Mutating a nanobody against a WGR domain protein

The target is a WGR domain-containing protein from Micromonosporaceae, and the sequence used here may be just one domain of it. The binding site spans a helix, the neighboring strands and a few loop residues, and it mixes nonpolar and charged side chains.

Target sequence: MGRVEHWFNRSYRAGRRDVYLLRTPTGWQVVGREGGSGGREVTYYFDDEAEARRMVQAMKDAVPAHLGNWALMPQPPGR

Starting nanobody (VHH) sequence: QVQLQESGGGLVQAGGSLRLSCAASRSFRFLISMNWYRQPPGMQRELVATIKGSGRTNYADSVKGRFTISRDRARNTVYLQMNSLKPEDTGVYYCNAVEIGSGGFEPEEYWGQGTQVTVSS

Folding the sequences together gives this model.
Amino acid sequence: MGRVEHWFNRSYRAGRRDVYLLRTPTGWQVVGREGGSGGREVTYYFDDEAEARRMVQAMKDAVPAHLGNWALMPQPPGR
Amino acid sequence: QVQLQESGGGLVQAGGSLRLSCAASRSFRFLISMNWYRQPPGMQRELVATIKGSGRTNYADSVKGRFTISRDRARNTVYLQMNSLKPEDTGVYYCNAVEIGSGGFEPEEYWGQGTQVTVSS
Repeated sequence: MGRVEHWFNRSYRAGRRDVYLLRTPTGWQVVGREGGSGGREVTYYFDDEAEARRMVQAMKDAVPAHLGNWALMPQPPGR
Repeated sequence: QVQLQESGGGLVQAGGSLRLSCAASRSFRFLISMNWYRQPPGMQRELVATIKGSGRTNYADSVKGRFTISRDRARNTVYLQMNSLKPEDTGVYYCNAVEIGSGGFEPEEYWGQGTQVTVSS
């Protein structure tokens, strides 16, 4: 299991949003986090990558417009 | 919000067929699943069939091979084709939909009012 993508909305504290795409042994996982470290997370599981990536986009589209300044973060090493 | 409206229920003889429909009041932001549940008289509601946003389907063992769930994306409608009906299929059938929520990442869940299916011997 490993992180494939990390999107960060360039906001901090309560406005921070993160979306992660992970490969798992059985498929794909998408995680949305509100408020940064220790914040609330929501996790969805998918059998195929295309559906997982559609969820990533849906999460990015779901935030209020002023919080939607998304950036793709550098990938972690060795994953 | 999404309103779900079921139709197609009624009285049918054992061995007969019915097709249920469930129309959503708008397009979904991202559909996680649409589901059919049923509540037999005096019993708890039970899951009958699921269709994921991807199109993948799953069925309760008691209806496999007899029931088929399908989706018309253009009409925002899900169907349940029920063949070879048995008296034990009698109950109120409910449509359920789960989509990603607005403004957040939590799923939102919607229920229809239900439609009665009665299968006589």

Residues are numbered sequentially along each chain, not by an antibody scheme. All structures and effects on binding are computed, so they are plausible estimates and not measurements.

In the starting model, the binder's F30 and I32 in CDR1 both lie against target M55, while R56 in CDR2 forms a salt bridge with target D47. In CDR3, I100 touches target M59, F105 sits between the target's strands and helix, and E106 pairs with target R40. Every mutation is in the binder, and each variant is built on, and compared with, the best design so far.

What does I100T+F105L do to the starting design?

Result: Predicted binding is much weaker, and the starting design stays. The model cannot place the binder reliably, so there are no new contacts to read. Threonine brings a polar group to the position beside target M59, and leucine replaces a ring that reached from target V42 to V63. Either could weaken the nonpolar contact, but their effects cannot be separated.

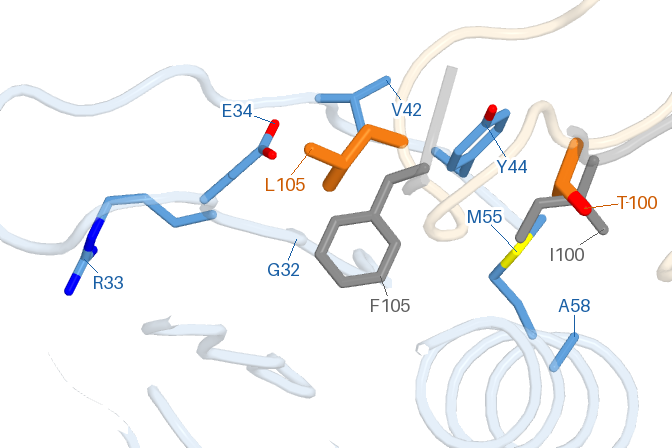
I100T+F105L near target E34, V42, Y44 and M55, with old side chains in gray, new ones in orange and target residues in blue. Only one of the repeated predictions is pictured each time, with dashes for its possible hydrogen bonds; the discussion ignores those that don't recur across predictions.

How does I100L fare?

Result: The calculation favors it, and it becomes the best design so far. Isoleucine touched only target M59, whereas leucine also reaches Y44, M55 and A58. The two are the same size, but leucine branches farther from the backbone, which probably fits this nonpolar patch better.

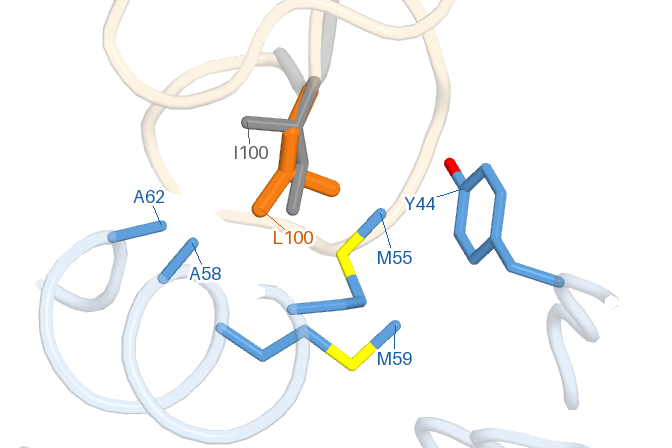
I100L beside target Y44, M55, A58 and M59.

With L100 in place, what follows from F105H?

Result: Computed binding goes down, so F105 stays. Histidine keeps the backbone hydrogen bond to target Y44 and adds a hydrogen bond to E34, but loses R17, V19, G32, R33, M59 and V63. One polar bond apparently does not repay the loss of a hydrophobic side chain here.

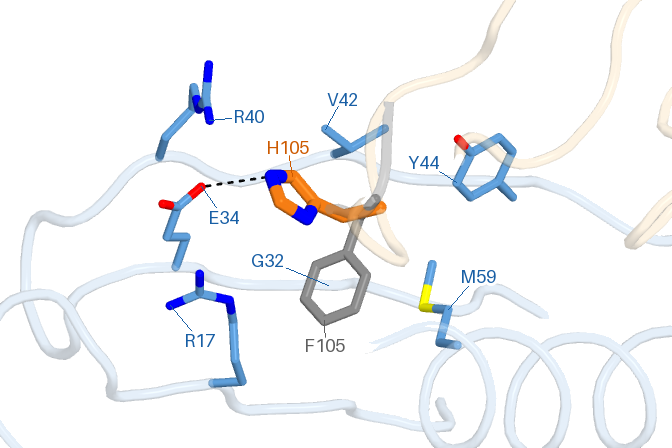
F105H among target R17, E34, V42 and Y44.

Does K52R, in CDR2, change anything?

Result: Predicted binding is about the same, and the mutation is not kept. Neither lysine nor arginine makes a lasting contact with the target in this design, and the charge is unchanged.

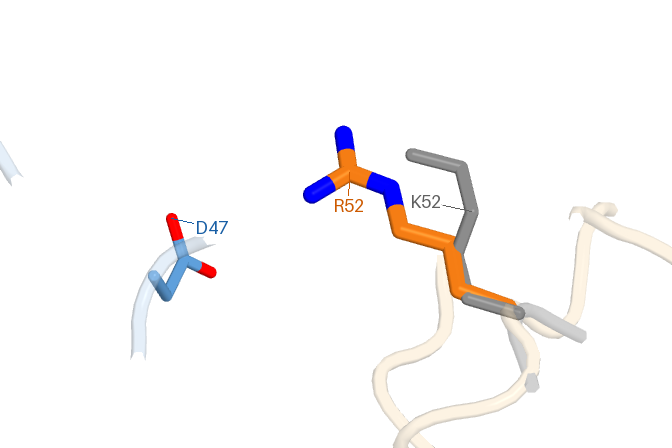
K52R with target D47.

What is the effect of G53K+R56N+L100I?

Result: The variant is strongly disfavored by the calculation and is dropped. No dependable complex emerges. R56N removes the charge that paired with target D47, L100I undoes the earlier gain, and G53K puts a long, positive side chain where glycine only grazed target E51. Isoleucine at 100 allowed a defined complex at the start, so the CDR2 mutations probably contribute to the loss.

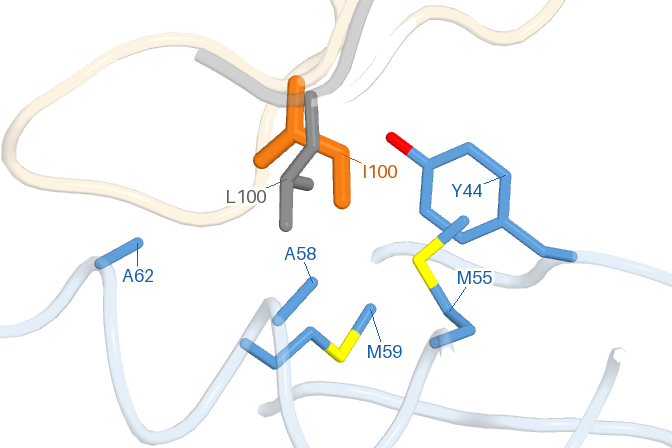
The L100I mutation of this variant beside target Y44, M55 and M59.

How does F28L+E99Q+L100P compare?

Result: Computed binding falls sharply, and none of the three is kept. The binder's placement becomes uncertain. Its F28 and E99 had no stable target contacts, so suspicion falls on proline, which removes leucine's reach and constrains the CDR3 backbone. This variant alone cannot establish that.

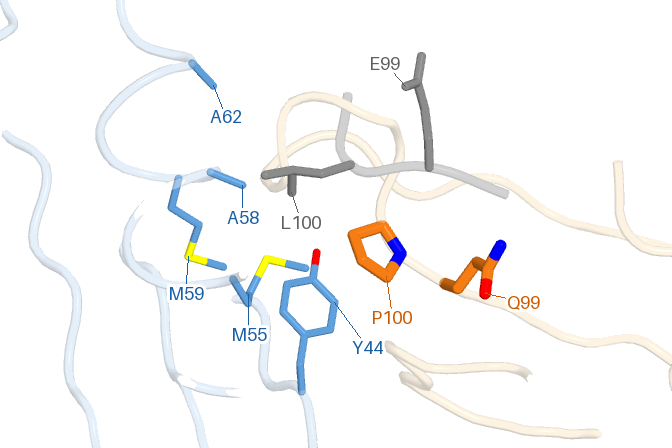
E99Q+L100P near target Y44, M55, A58 and M59.

What happens with F105I?

Result: The calculation finds little difference, and F105 is retained. Isoleucine gives up target R17, V19, M59 and V63 but holds the strand residues G32, R33, E34 and V42, along with the backbone bond to Y44. Set beside histidine, this suggests that hydrophobic character matters more here than an aromatic ring.

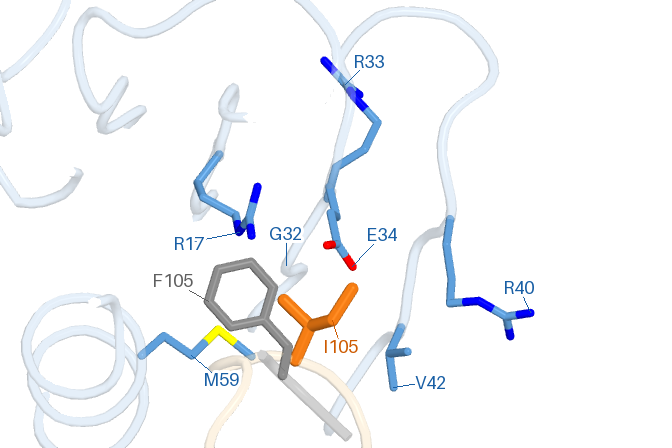
F105I against target G32, R33, E34 and V42.

What does adding a hydroxyl through F30Y do?

Result: Predicted binding is weaker, so F30 stays. Tyrosine still rests on target R54, M55 and A58, but no longer on F46 or E51. The hydroxyl is probably hard to accommodate there and displaces the ring.

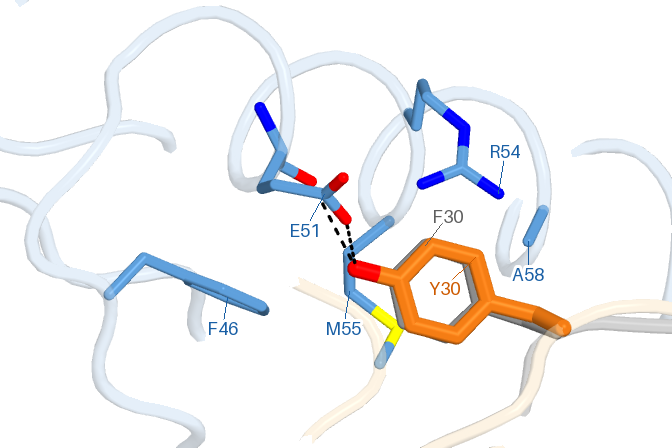
F30Y among target F46, E51, R54, M55 and A58.

How does the CDR1 pair F30M+I32G fare?

Result: The calculation strongly disfavors it, and it is discarded. The model finds no convincing bound arrangement. The variant removes both the ring that lay along the target helix and the side chain that touched target Y44, and glycine may also loosen the loop. The share due to each mutation is unknown.

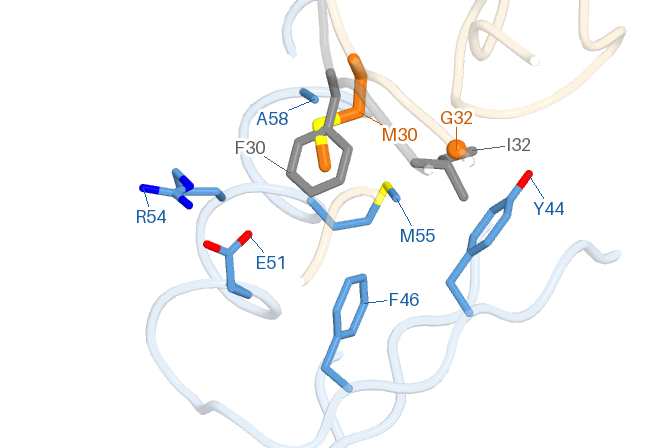
F30M+I32G near target Y44, F46, R54 and M55.

What comes of F30H+L100M?

Result: Predicted binding is much weaker, and F30 and L100 remain. Histidine keeps only target A58, while methionine keeps A58 and M59 but loses Y44 and M55. Elsewhere, binder F105 loses target V19, and binder S54 gains a hydrogen bond to target E51. Neither mutated position now covers M55, a plausible cost that the new bond does not offset.

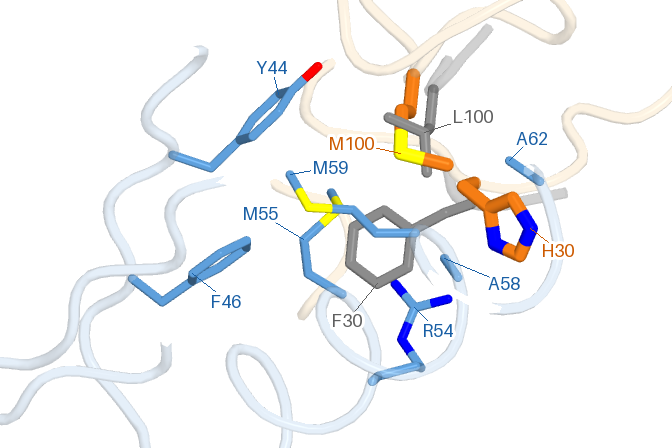
F30H+L100M beside target Y44, M55, A58 and M59.

What if F105E places a charge in CDR3?

Result: Computed binding goes down, and the mutation is left behind. Glutamate forms a salt bridge with target R40 and a hydrogen bond to the backbone of R33. However, it sits near the negative E34 and loses the nonpolar V19, M59 and V63. Isoleucine lost those three without penalty, so repulsion and the cost of taking a charge out of water are the likelier causes.

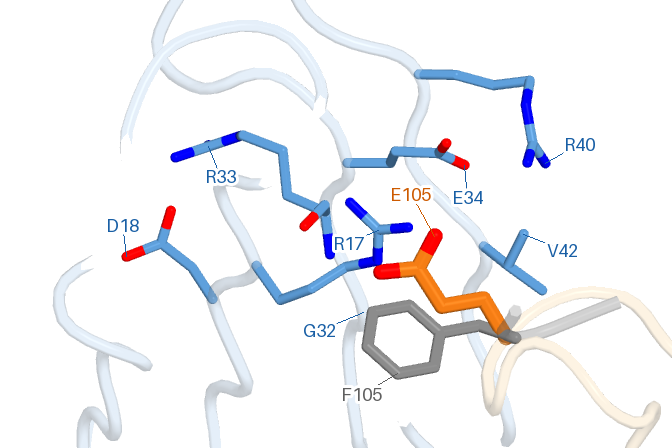
F105E among target R33, E34, R40 and V42.

How does G53E+R56K+F105M perform?

Result: Predicted binding is stronger, and all three mutations enter the best design so far. Binder E53 gains a salt bridge with target R54, and binder K56 preserves the one with target D47. The flexible, nonpolar M105 lies along target G32, R33, E34, R40, E41 and V42 and keeps the backbone bond to Y44. The added charge pair is an appealing explanation, but no single mutation can be credited.

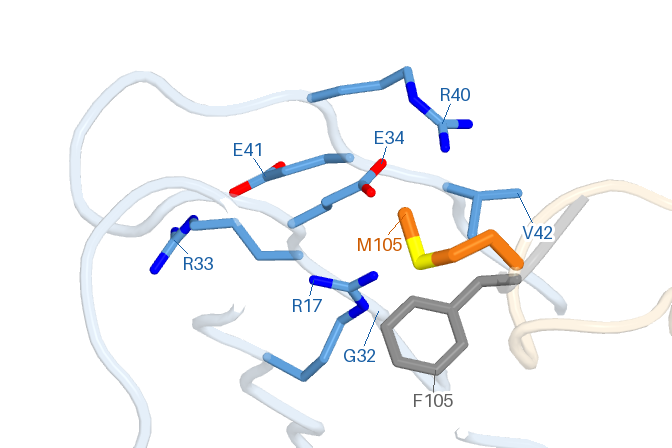
The F105M mutation of this variant against target G32, E34, R40 and V42.

What does L100P do by itself?

Result: Computed binding drops steeply, so L100 stays. Again the binder has no reliable placement. Proline is sufficient for the loss in this design, presumably because it cannot cover target Y44, M55, A58 and M59 as leucine did, or because it distorts the loop.

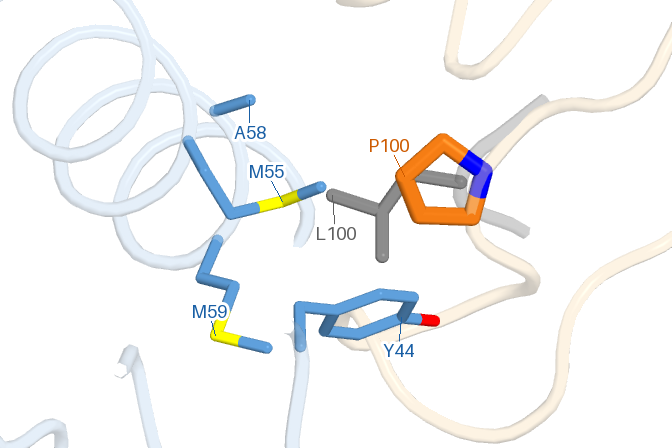
L100P beside target Y44, M55, A58 and M59.

One position along, what is the effect of G101M?

Result: It is strongly disfavored by the calculation and is not kept. Glycine only brushed target A62, and the mutant gives no trustworthy complex, so contacts do not explain the loss. The loop may need a small residue here to hold its shape.

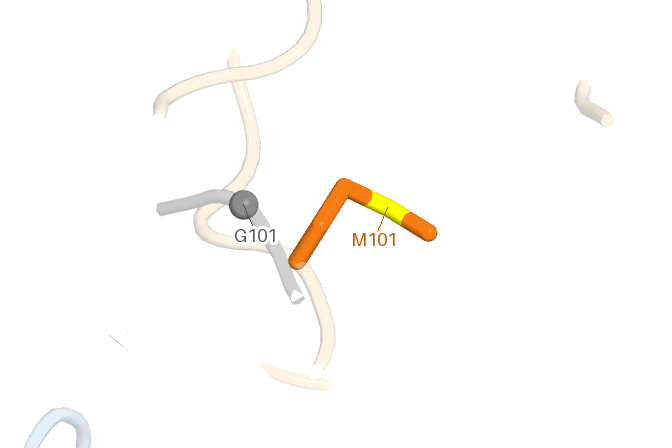
G101M, with no target residue near enough to be drawn.

What happens when E106L exchanges a charge for a nonpolar side chain?

Result: Computed binding goes up, making this the best design so far. The salt bridge with target R40 disappears, but leucine lies against R40, E34 and V42 and makes a backbone hydrogen bond to E34. The whole binder also shifts: its F30 leaves target F46, E51 and R54 for D61 and A62, and its I32 picks up target M55. Long charged side chains offer nonpolar stems, which may be why leucine suits this spot, though the shift could contribute too.

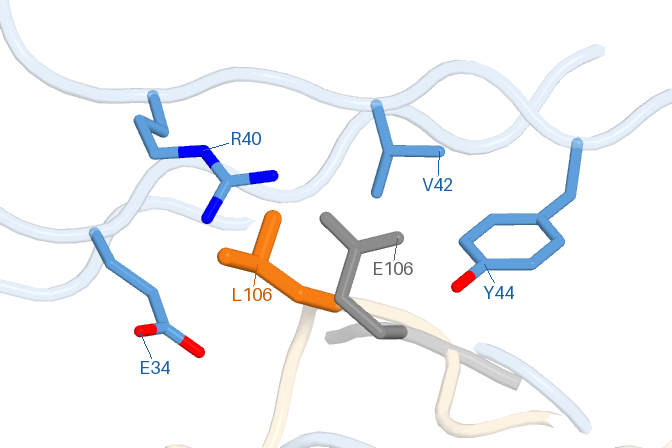
E106L near target E34, R40, V42 and Y44.

On this design, how does F28L+K52R fare?

Result: The calculation favors it, and both mutations are carried forward. Binder K52 had only glancing contact with target Y45 and E51, whereas R52 forms a salt bridge with E51. The bridge from binder E53 to target R54 is also regained. Position 28 makes no consistent contact before or after. K52R was neutral earlier, so the intervening changes may have brought a partner within reach, although a role for F28L cannot be excluded.

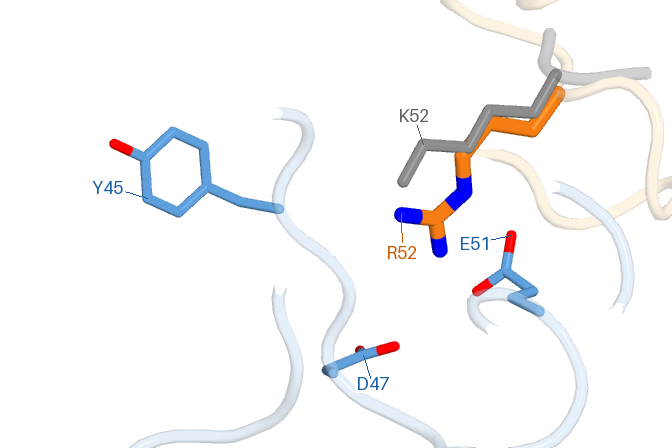
The K52R mutation of this variant near target Y45, D47 and E51.

What does G101R do?

Result: Predicted binding is far weaker, and G101 stays. Arginine lands close to the likewise positive target R40. Binder L100 trades target A62 for Y44, and binder M105 loses a backbone hydrogen bond to target E34. Repulsion may contribute, but uncharged methionine was also disfavored here, so bulk is the likelier common cause.

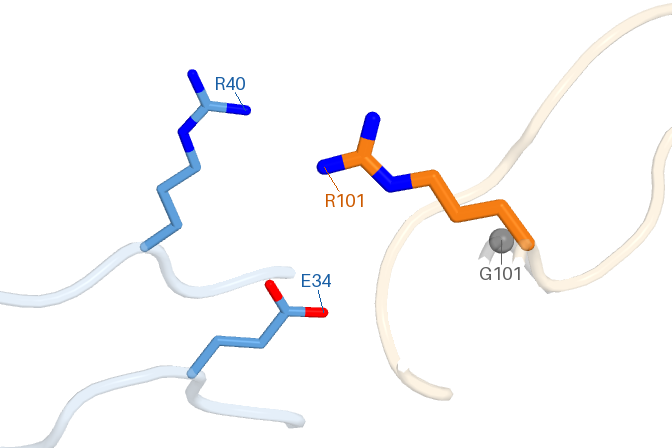
G101R with target E34 and R40.

How does G101S compare?

Result: Computed binding is essentially unchanged, and glycine is retained. Serine makes only a faint contact with target E34, and binder P107 gains one with target V42. This fits the idea that position 101 tolerates a small side chain.

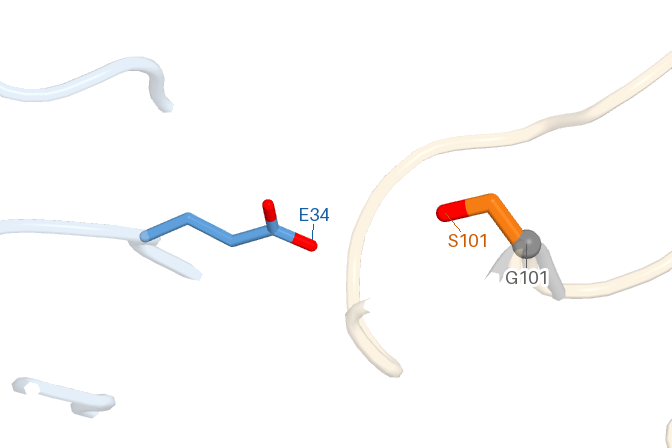
G101S with target E34.

The best design overall carries F28L+K52R+G53E+R56K+I100L+F105M+E106L. Its predicted binding is much stronger than that of the start, and its interface is modelled with confidence.

Final sequence: QVQLQESGGGLVQAGGSLRLSCAASRSLRFLISMNWYRQPPGMQRELVATIRESGKTNYADSVKGRFTISRDRARNTVYLQMNSLKPEDTGVYYCNAVELGSGGMLPEEYWGQGTQVTVSS

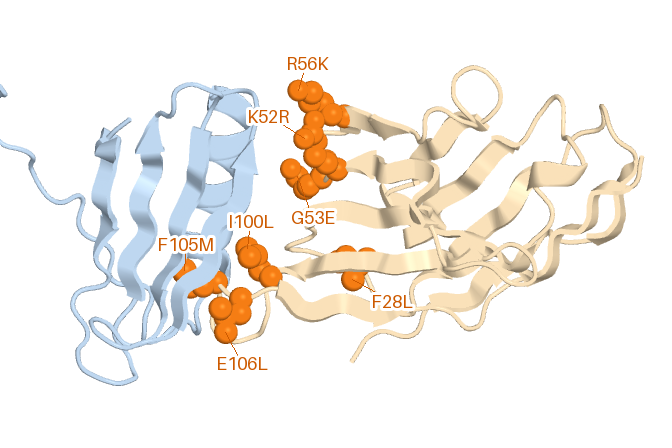
The whole final complex, with the target in pale blue, the binder in pale orange and the side chains that differ from the start as orange spheres.

Against this target, the predictions favor a hydrophobic CDR3. Leucine at binder position 100 covers target M55, A58, M59 and A62 on the helix. Position 105 suits a sizeable nonpolar side chain, such as methionine, phenylalanine or isoleucine, with its backbone bonded to target Y44. Leucine at 106 lies across target E34, R40 and V42 and is preferred to glutamate despite the lost salt bridge. In CDR1, F30 against the helix and I32 against target Y44 and M55 extend the nonpolar surface.

In CDR2, the predictions favor complementary charges, although these were gained only in combinations. Binder R52 pairs with target E51, binder K56 with target D47, D48 and E51, and binder E53 with target R54. The calculation argues against proline at 100, bulky residues at 101, polar or charged side chains at 105, more polar rings at 30, and giving up F30 and I32 together.